The target was a DUF3990 domain-containing protein from Bacillales.

Target sequence: MQLNKYKGYHGTNENCVTSIMGEGFKIKSYSFNRAQLEQVPGDLGAGAYFYHESSENAFNFALKENKKESIRVLECDIEVDETKILDLNDQSNSEIFKQIMSNDQSLNTLKRRYVKGIGGKGRDCLDGVIIESLIHKLGQDVHLVIKDTYTPFKEKPRLSNFFNGTELCVKNKGIIKTINII

Starting minibinder: SEDERRRKRLSSMIKILIKDLENPDDDDPDFIAIAKAIILGLYTLLKNNKNASEEEFKTLDGEIERIIAKVQ

Predicted structure:
Amino acid sequence: MQLNKYKGYHGTNENCVTSIMGEGFKIKSYSFNRAQLEQVPGDLGAGAYFYHESSENAFNFALKENKKESIRVLECDIEVDETKILDLNDQSNSEIFKQIMSNDQSLNTLKRRYVKGIGGKGRDCLDGVIIESLIHKLGQDVHLVIKDTYTPFKEKPRLSNFFNGTELCVKNKGIIKTINII
Amino acid sequence: SEDERRRKRLSSMIKILIKDLENPDDDDPDFIAIAKAIILGLYTLLKNNKNASEEEFKTLDGEIERIIAKVQ
Repeated sequence: MQLNKYKGYHGTNENCVTSIMGEGFKIKSYSFNRAQLEQVPGDLGAGAYFYHESSENAFNFALKENKKESIRVLECDIEVDETKILDLNDQSNSEIFKQIMSNDQSLNTLKRRYVKGIGGKGRDCLDGVIIESLIHKLGQDVHLVIKDTYTPFKEKPRLSNFFNGTELCVKNKGIIKTINII
Repeated sequence: SEDERRRKRLSSMIKILIKDLENPDDDDPDFIAIAKAIILGLYTLLKNNKNASEEEFKTLDGEIERIIAKVQ
């Protein structure tokens, strides 16, 4: 068994910290039941989200919905079997996902469902649904999804189309080995 | 070879989804649309493989055309 190690940073409101430190991160499996469509996953599917190696990104992400003074950043050691990683930066994996997403006619109805303001959360929510569908329908045991992303941060103008961070979506809480408030 | 392993993986994934579309799950409201997109995407990648043989595509192409028509 080959374990890969990552430093993950999670920014949250101070009100959530006590629960996370006492009970760990709550990670729910994605449900394909229609009655649970209100629980739309994030862009990398259902899981706990971290920024790899960047506490600054974690803080800036939390700043979108929280006051600066109430933000806390958690530093986590993540250790995961390399066979349980879906790394979307891998060209083989990214080609599959990109090709699936290029089928506009097949996905057109889903785009309307996941576009904010007409009952959906937008196109980024569709990415997470597709990732969850691949994992579930193909019987894959995935504990971690990795992808380079661009996140627009408050008060930071966009000067480039290049990604500005790497996101980790943890799908199994057992791979989070330590949690430290920094 | 690595190309052969990738082609077998893609073909196997397509066949799994074709089987699922034979008896779609009523509790997954987006299942048909998602499965169709995945099948078509994977098949496009399989067709772009330089070493793919015409015979390998004839059978799979027919299976894909049939299942897409069935669920349309």

All complexes were computer models, and every binding outcome was predicted from them rather than measured.

With the starting design as the template, the first mutant changed proline 29 to alanine, isoleucine 34 to valine and leucine 45 to isoleucine. In the binder's second helix, these residues had met target Arg34, Leu110 and Ile130, and Glu95, Ile96 and Gln99, respectively. Predicted binding resembled that of the template, which was retained. Ala29 lost its partner, Val34 exchanged target Leu110 for Ser133, and Ile45 kept the same neighbours, suggesting that this face tolerated modest reshaping.

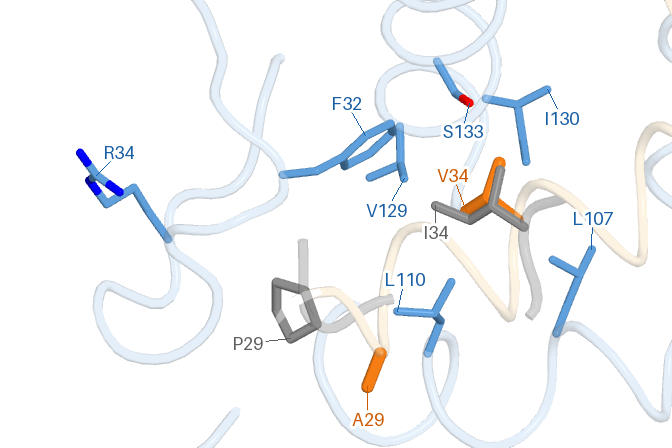
Binder isoleucine 34 to valine and proline 29 to alanine near target Arg34, Leu110 and Ile130, with old side chains gray, new ones orange and target residues blue. Dashes in these pictures mark polar contacts in a single prediction; the text follows the consensus of the predictions, so the two can differ.

Alanine 37 to threonine altered a second-helix residue that lay against target Leu107 and hydrogen-bonded through its backbone to Asn103. Binding was predicted to be impaired. Thr37 touched target Ile100, Ser106 and Leu107, but the hydrogen bond was gone. A branched, polar side chain probably fitted this close approach less well than a methyl group.

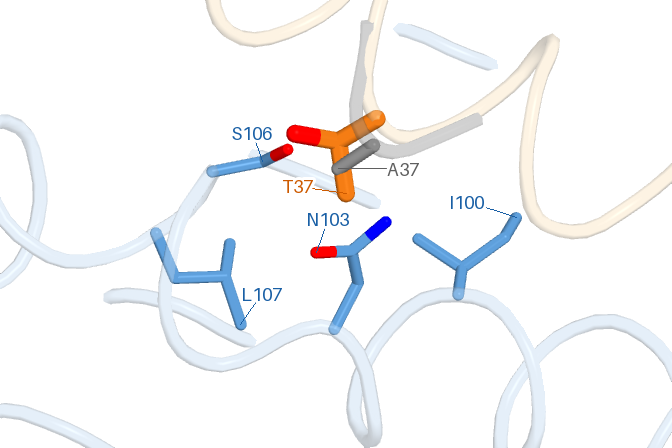
Binder alanine 37 to threonine beside target Ile100, Asn103, Ser106 and Leu107.

One turn along, glycine 41 to histidine replaced a residue that only grazed target Gln99, Ile100 and Asn103. The substitution sharply reduced predicted affinity, and the mutant could not be placed reliably on the target. Glycine's lack of a side chain had probably let the helices approach closely, leaving no room for an imidazole ring.

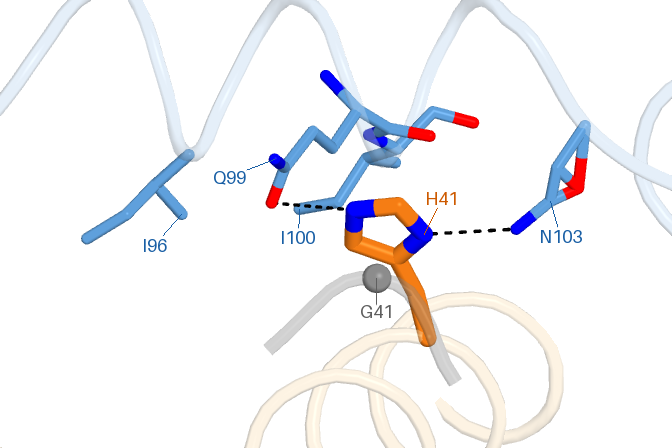
Binder glycine 41 to histidine near target Gln99, Ile100 and Asn103.

The next mutant combined arginine 7 to serine, phenylalanine 31 to asparagine and threonine 44 to isoleucine. Arg7, in the first helix, had no persistent partner, while Phe31 and Thr44, in the second, touched target Lys137 and Gln99, respectively. Modelled target engagement improved, and this mutant became the template. Ser7 stayed free, Asn31 met target Phe32, and Ile44 remained against Gln99. Binder Asp20 gained a salt bridge to target Lys137 and Leu17 reached Leu138, although the Ala37 hydrogen bond and the contacts of Asp28 and Pro29 were lost. Removing the ring may have opened access to the lysine, but no substitution could be credited individually.

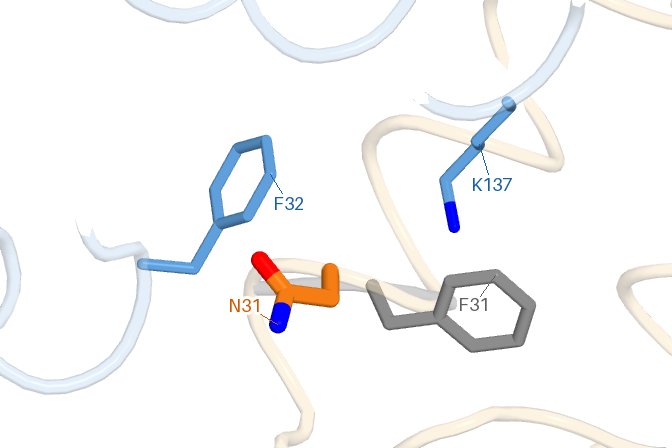
Binder phenylalanine 31 to asparagine with target Phe32 and Lys137.

Aspartate 20 to phenylalanine was then joined by lysine 36 to isoleucine and isoleucine 38 to leucine. Asp20 held the salt bridge to target Lys137, Lys36 had no regular contact, and Ile38 rested on target Ile100 and Leu134. Predicted binding trailed far behind that of the template, and no dependable binding mode emerged. Losing the charge pair or reshaping the hydrophobic contact could each have contributed.

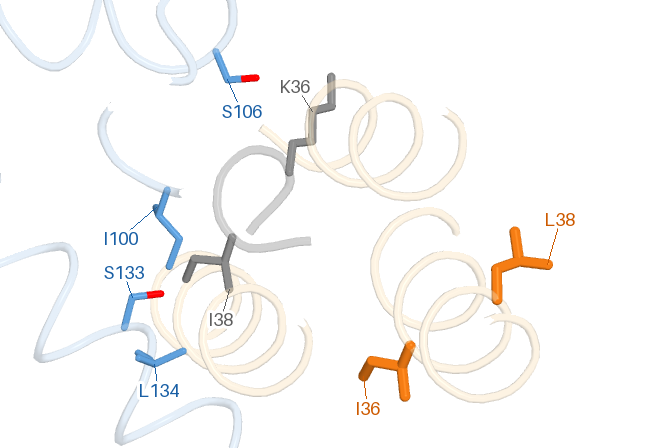
Binder isoleucine 38 to leucine and lysine 36 to isoleucine, laid onto the earlier pose near target Ile100, Ser106 and Leu134.

Methionine 13 to leucine affected a first-helix residue that spanned target Ile96 and Leu138. In terms of predicted binding, the mutant was impaired. Leu13 only brushed Leu138, and binder Ile16 and Asp20 lost packing contacts, despite new ones from Ile38 and Leu40. Methionine's length and flexibility apparently mattered beyond its hydrophobicity.

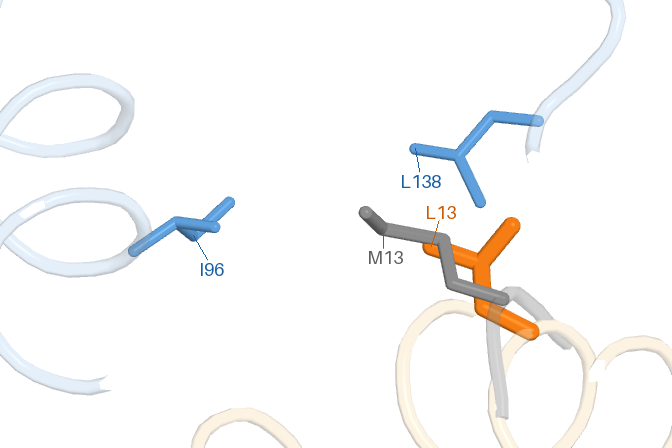
Binder methionine 13 to leucine with target Ile96 and Leu138.

Another mutant carried aspartate 30 to proline, alanine 35 to threonine and isoleucine 44 to methionine, all in the second helix. Asp30 had touched target Leu110 and paired with Arg113, while Ala35 met Lys137 and Ile44 met Gln99. Together, the substitutions lowered predicted affinity. Pro30 contacted target Leu37 instead, Thr35 added a hydrogen bond to Lys137, and Met44 stayed with Gln99. The lost salt bridge may have outweighed the new bond.

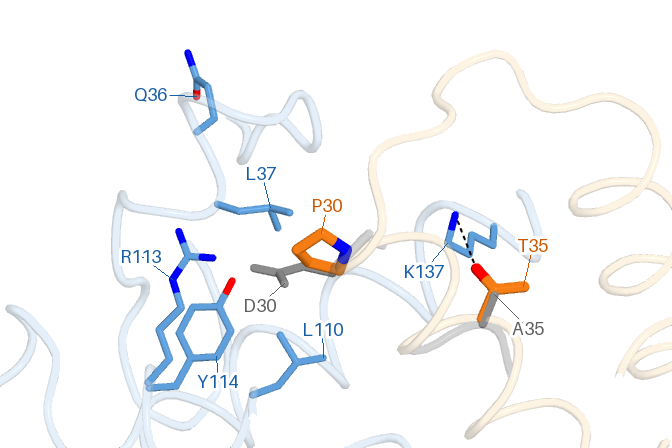
Binder aspartate 30 to proline and alanine 35 to threonine near target Leu37, Arg113 and Lys137.

Arginine 6 to phenylalanine replaced a first-helix residue that formed a salt bridge with target Glu95. Computed engagement improved, and the mutant was adopted as the template. Phe6 settled against target Ser92 and Ile96, and binder Arg9 gained a hydrogen bond to Ser92. Covering the hydrophobic Ile96 with a ring was probably worth more than a charge pair likely exposed to water.

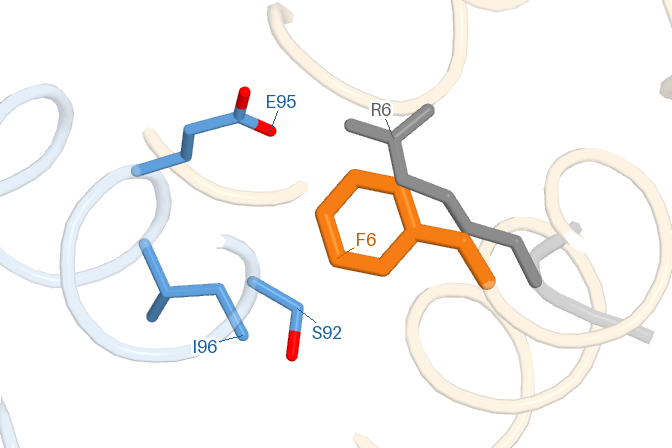
Binder arginine 6 to phenylalanine beside target Ser92, Glu95 and Ile96.

Aspartate 30 to valine changed a residue that now paired with target Arg34 and Arg113 and touched Leu110. The mutant's predicted binding fell short of the template's. Val30 merely rested against Arg113, while binder Asp28 lost target Arg34 and binder Ile34 lost Ile130. As with the proline mutant, the result suggested that this basic patch preferred a negative charge.

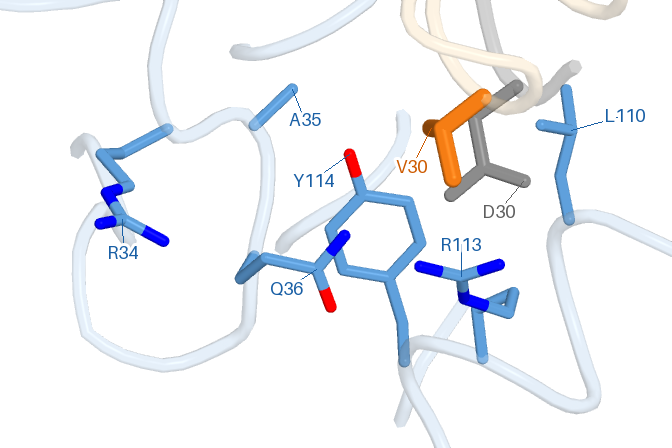
Binder aspartate 30 to valine near target Arg34, Leu110 and Arg113.

Phenylalanine 6 to leucine was combined with proline 24 to isoleucine and alanine 37 to isoleucine. Phe6 had covered target Ser92 and Ile96, Pro24 in the loop had no lasting partner, and Ala37 met target Leu107. Binding was predicted to be severely impaired. The binder shifted, with Leu6 and Ile24 only skimming target Ser92 and Lys137, respectively, and Ile37 meeting Ser106 and Leu107. Binder Ile34 lost its contacts, and Asp25 its hydrogen bond to target His136. Bulk at position 37 may have displaced the helix, though the other substitutions could have shared responsibility.

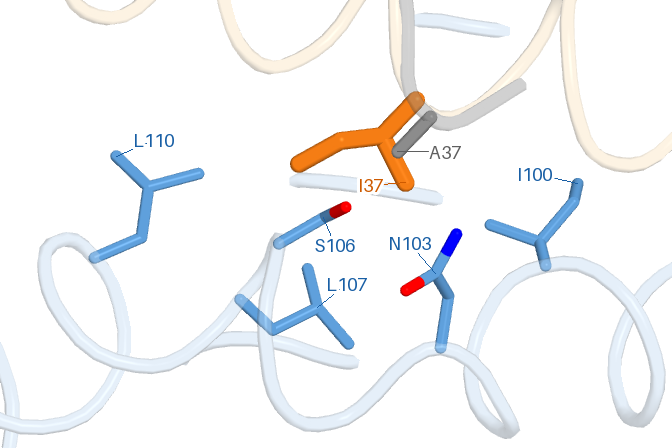
Binder alanine 37 to isoleucine near target Asn103, Ser106 and Leu107.

Aspartate 28 to valine, alanine 37 to asparagine and leucine 40 to glutamate came next. Asp28, in the loop, touched target Arg34, Ala37 lay against Leu107, and Leu40 lightly met Asn103 and Ser106. The combination greatly reduced predicted affinity and left the binder's placement uncertain. Crowding at position 37 was again plausible, but could not be separated from the changes in charge.

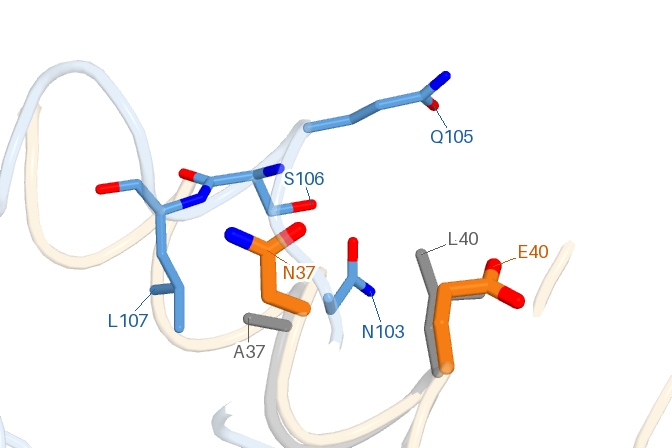
Binder alanine 37 to asparagine and leucine 40 to glutamate, laid onto the earlier pose near target Asn103, Ser106 and Leu107.

A further mutant changed isoleucine 16 to glutamine, aspartate 20 to glutamine and alanine 37 to serine, at residues facing target Leu138, Lys137 and Leu107, respectively. Modelled engagement was reduced relative to the template. Each kept its neighbour, and Ser37 also reached target Asp104, but neutral Gln20 could not form the salt bridge. That loss, or the polar groups placed against leucines, probably accounted for the decline.

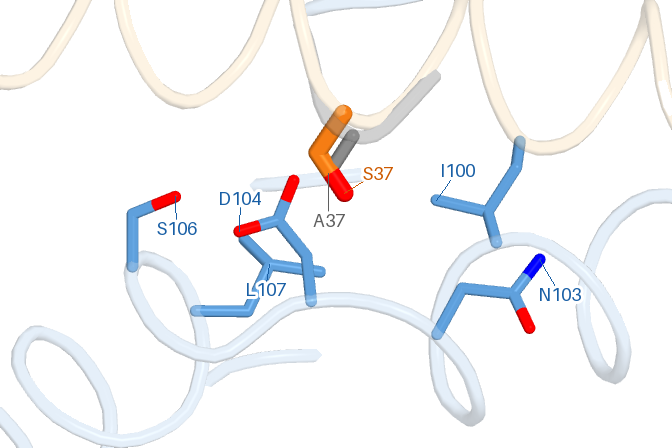
Binder alanine 37 to serine beside target Asn103, Asp104 and Leu107.

Phenylalanine 6 to threonine replaced the ring lying over target Ser92 and Ile96. Predicted binding trailed that of the template. Thr6 made no sustained contact with the target, presumably because it was too short, which supported a direct contribution from the phenylalanine.

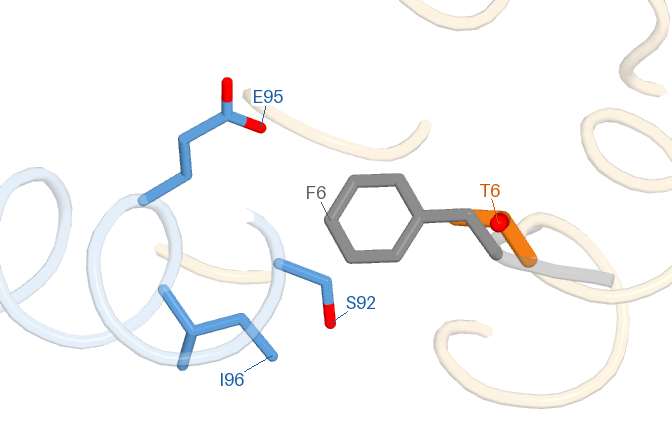
Binder phenylalanine 6 to threonine near target Ser92, Glu95 and Ile96.

Aspartate 28 to glutamate lengthened the loop residue that touched target Arg34. Binding was predicted to be essentially unchanged, and the template was kept. Glu28 retained the charge but made only glancing contact with the arginine, implying that close packing here mattered little.

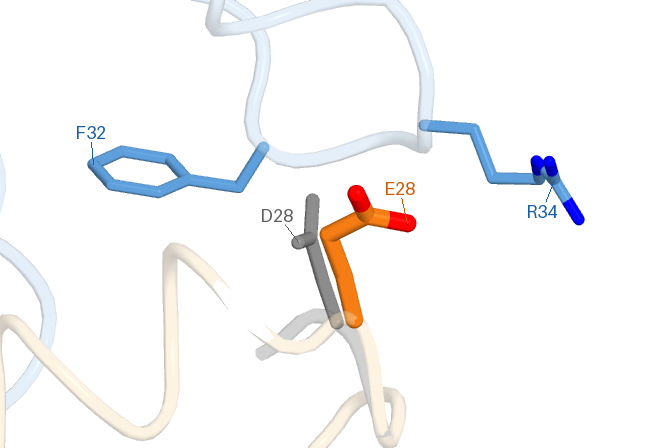
Binder aspartate 28 to glutamate with target Phe32 and Arg34.

Leucine 17 to glutamate was introduced with leucine 40 to methionine and leucine 42 to isoleucine. Leu17, in the first helix, lay against target Lys137 and Leu138, while Leu40 grazed Asn103 and Ser106 and Leu42 met Ile96. These substitutions caused a large drop in predicted affinity. Glu17 kept Lys137, without a salt bridge, and lost Leu138. Met40 and Ile42 scarcely reached target Asn103 and Ile96, respectively, and binder Asp25 and Ala35 lost their partners. A charge beside the hydrophobic patch, poorer packing on Ile96, or both were likely causes.

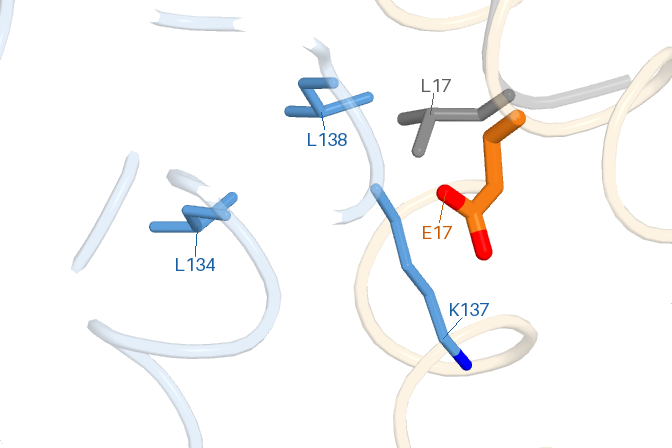
Binder leucine 17 to glutamate beside target Leu134, Lys137 and Leu138.

Asparagine 31 to valine altered a residue that hydrogen-bonded to the backbone of target Phe32. Computed engagement was comparable to that of the template, which was retained. Val31 lay against target Phe32 and Leu37, while binder Asp25 lost its bond to His136 and Ile34 lost Ile130. The new hydrophobic contacts may have offset these losses.

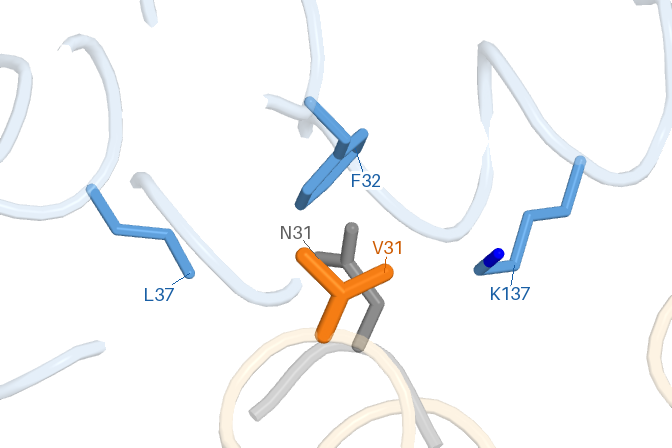
Binder asparagine 31 to valine near target Phe32, Leu37 and Lys137.

The best design overall carried arginine 6 to phenylalanine, arginine 7 to serine, phenylalanine 31 to asparagine and threonine 44 to isoleucine. Its interface was modelled with confidence, and its predicted binding far surpassed that of the starting design.

Final sequence: SEDERFSKRLSSMIKILIKDLENPDDDDPDNIAIAKAIILGLYILLKNNKNASEEEFKTLDGEIERIIAKVQ

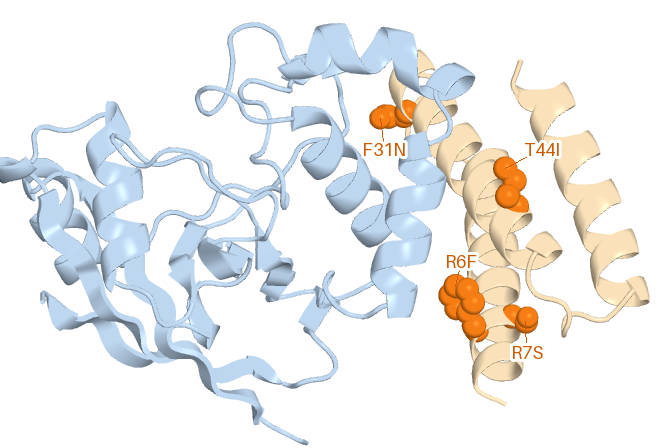
The final complex, with the target pale blue, the binder pale orange and side chains that differed from the start shown as orange spheres.

The predictions favored hydrophobic coverage of the target's helical face. Binder Phe6, Leu10, Met13, Leu42 and Leu45 gathered around target Ile96, while Met13, Ile16 and Leu17 covered Leu138. Binder Ile34 met target Leu110 and Ile130, and Ile38 met Ile100 and Leu134. Single substitutions supported a large aromatic residue at position 6, a long, flexible one at 13, and minimal side chains at Ala37 and Gly41.

Around this core, the predictions favored acidic binder residues facing basic target ones: Asp30 against Arg34 and Arg113 and, on less direct evidence, Asp20 against Lys137. Position 28 accepted either acid, and position 31 either asparagine or valine. The changes to avoid were added bulk at 37 or 41, shorter side chains at 6 or 13, loss of the charge at 30 and, more tentatively, loss of the charge at 20 or polar residues facing target Leu138.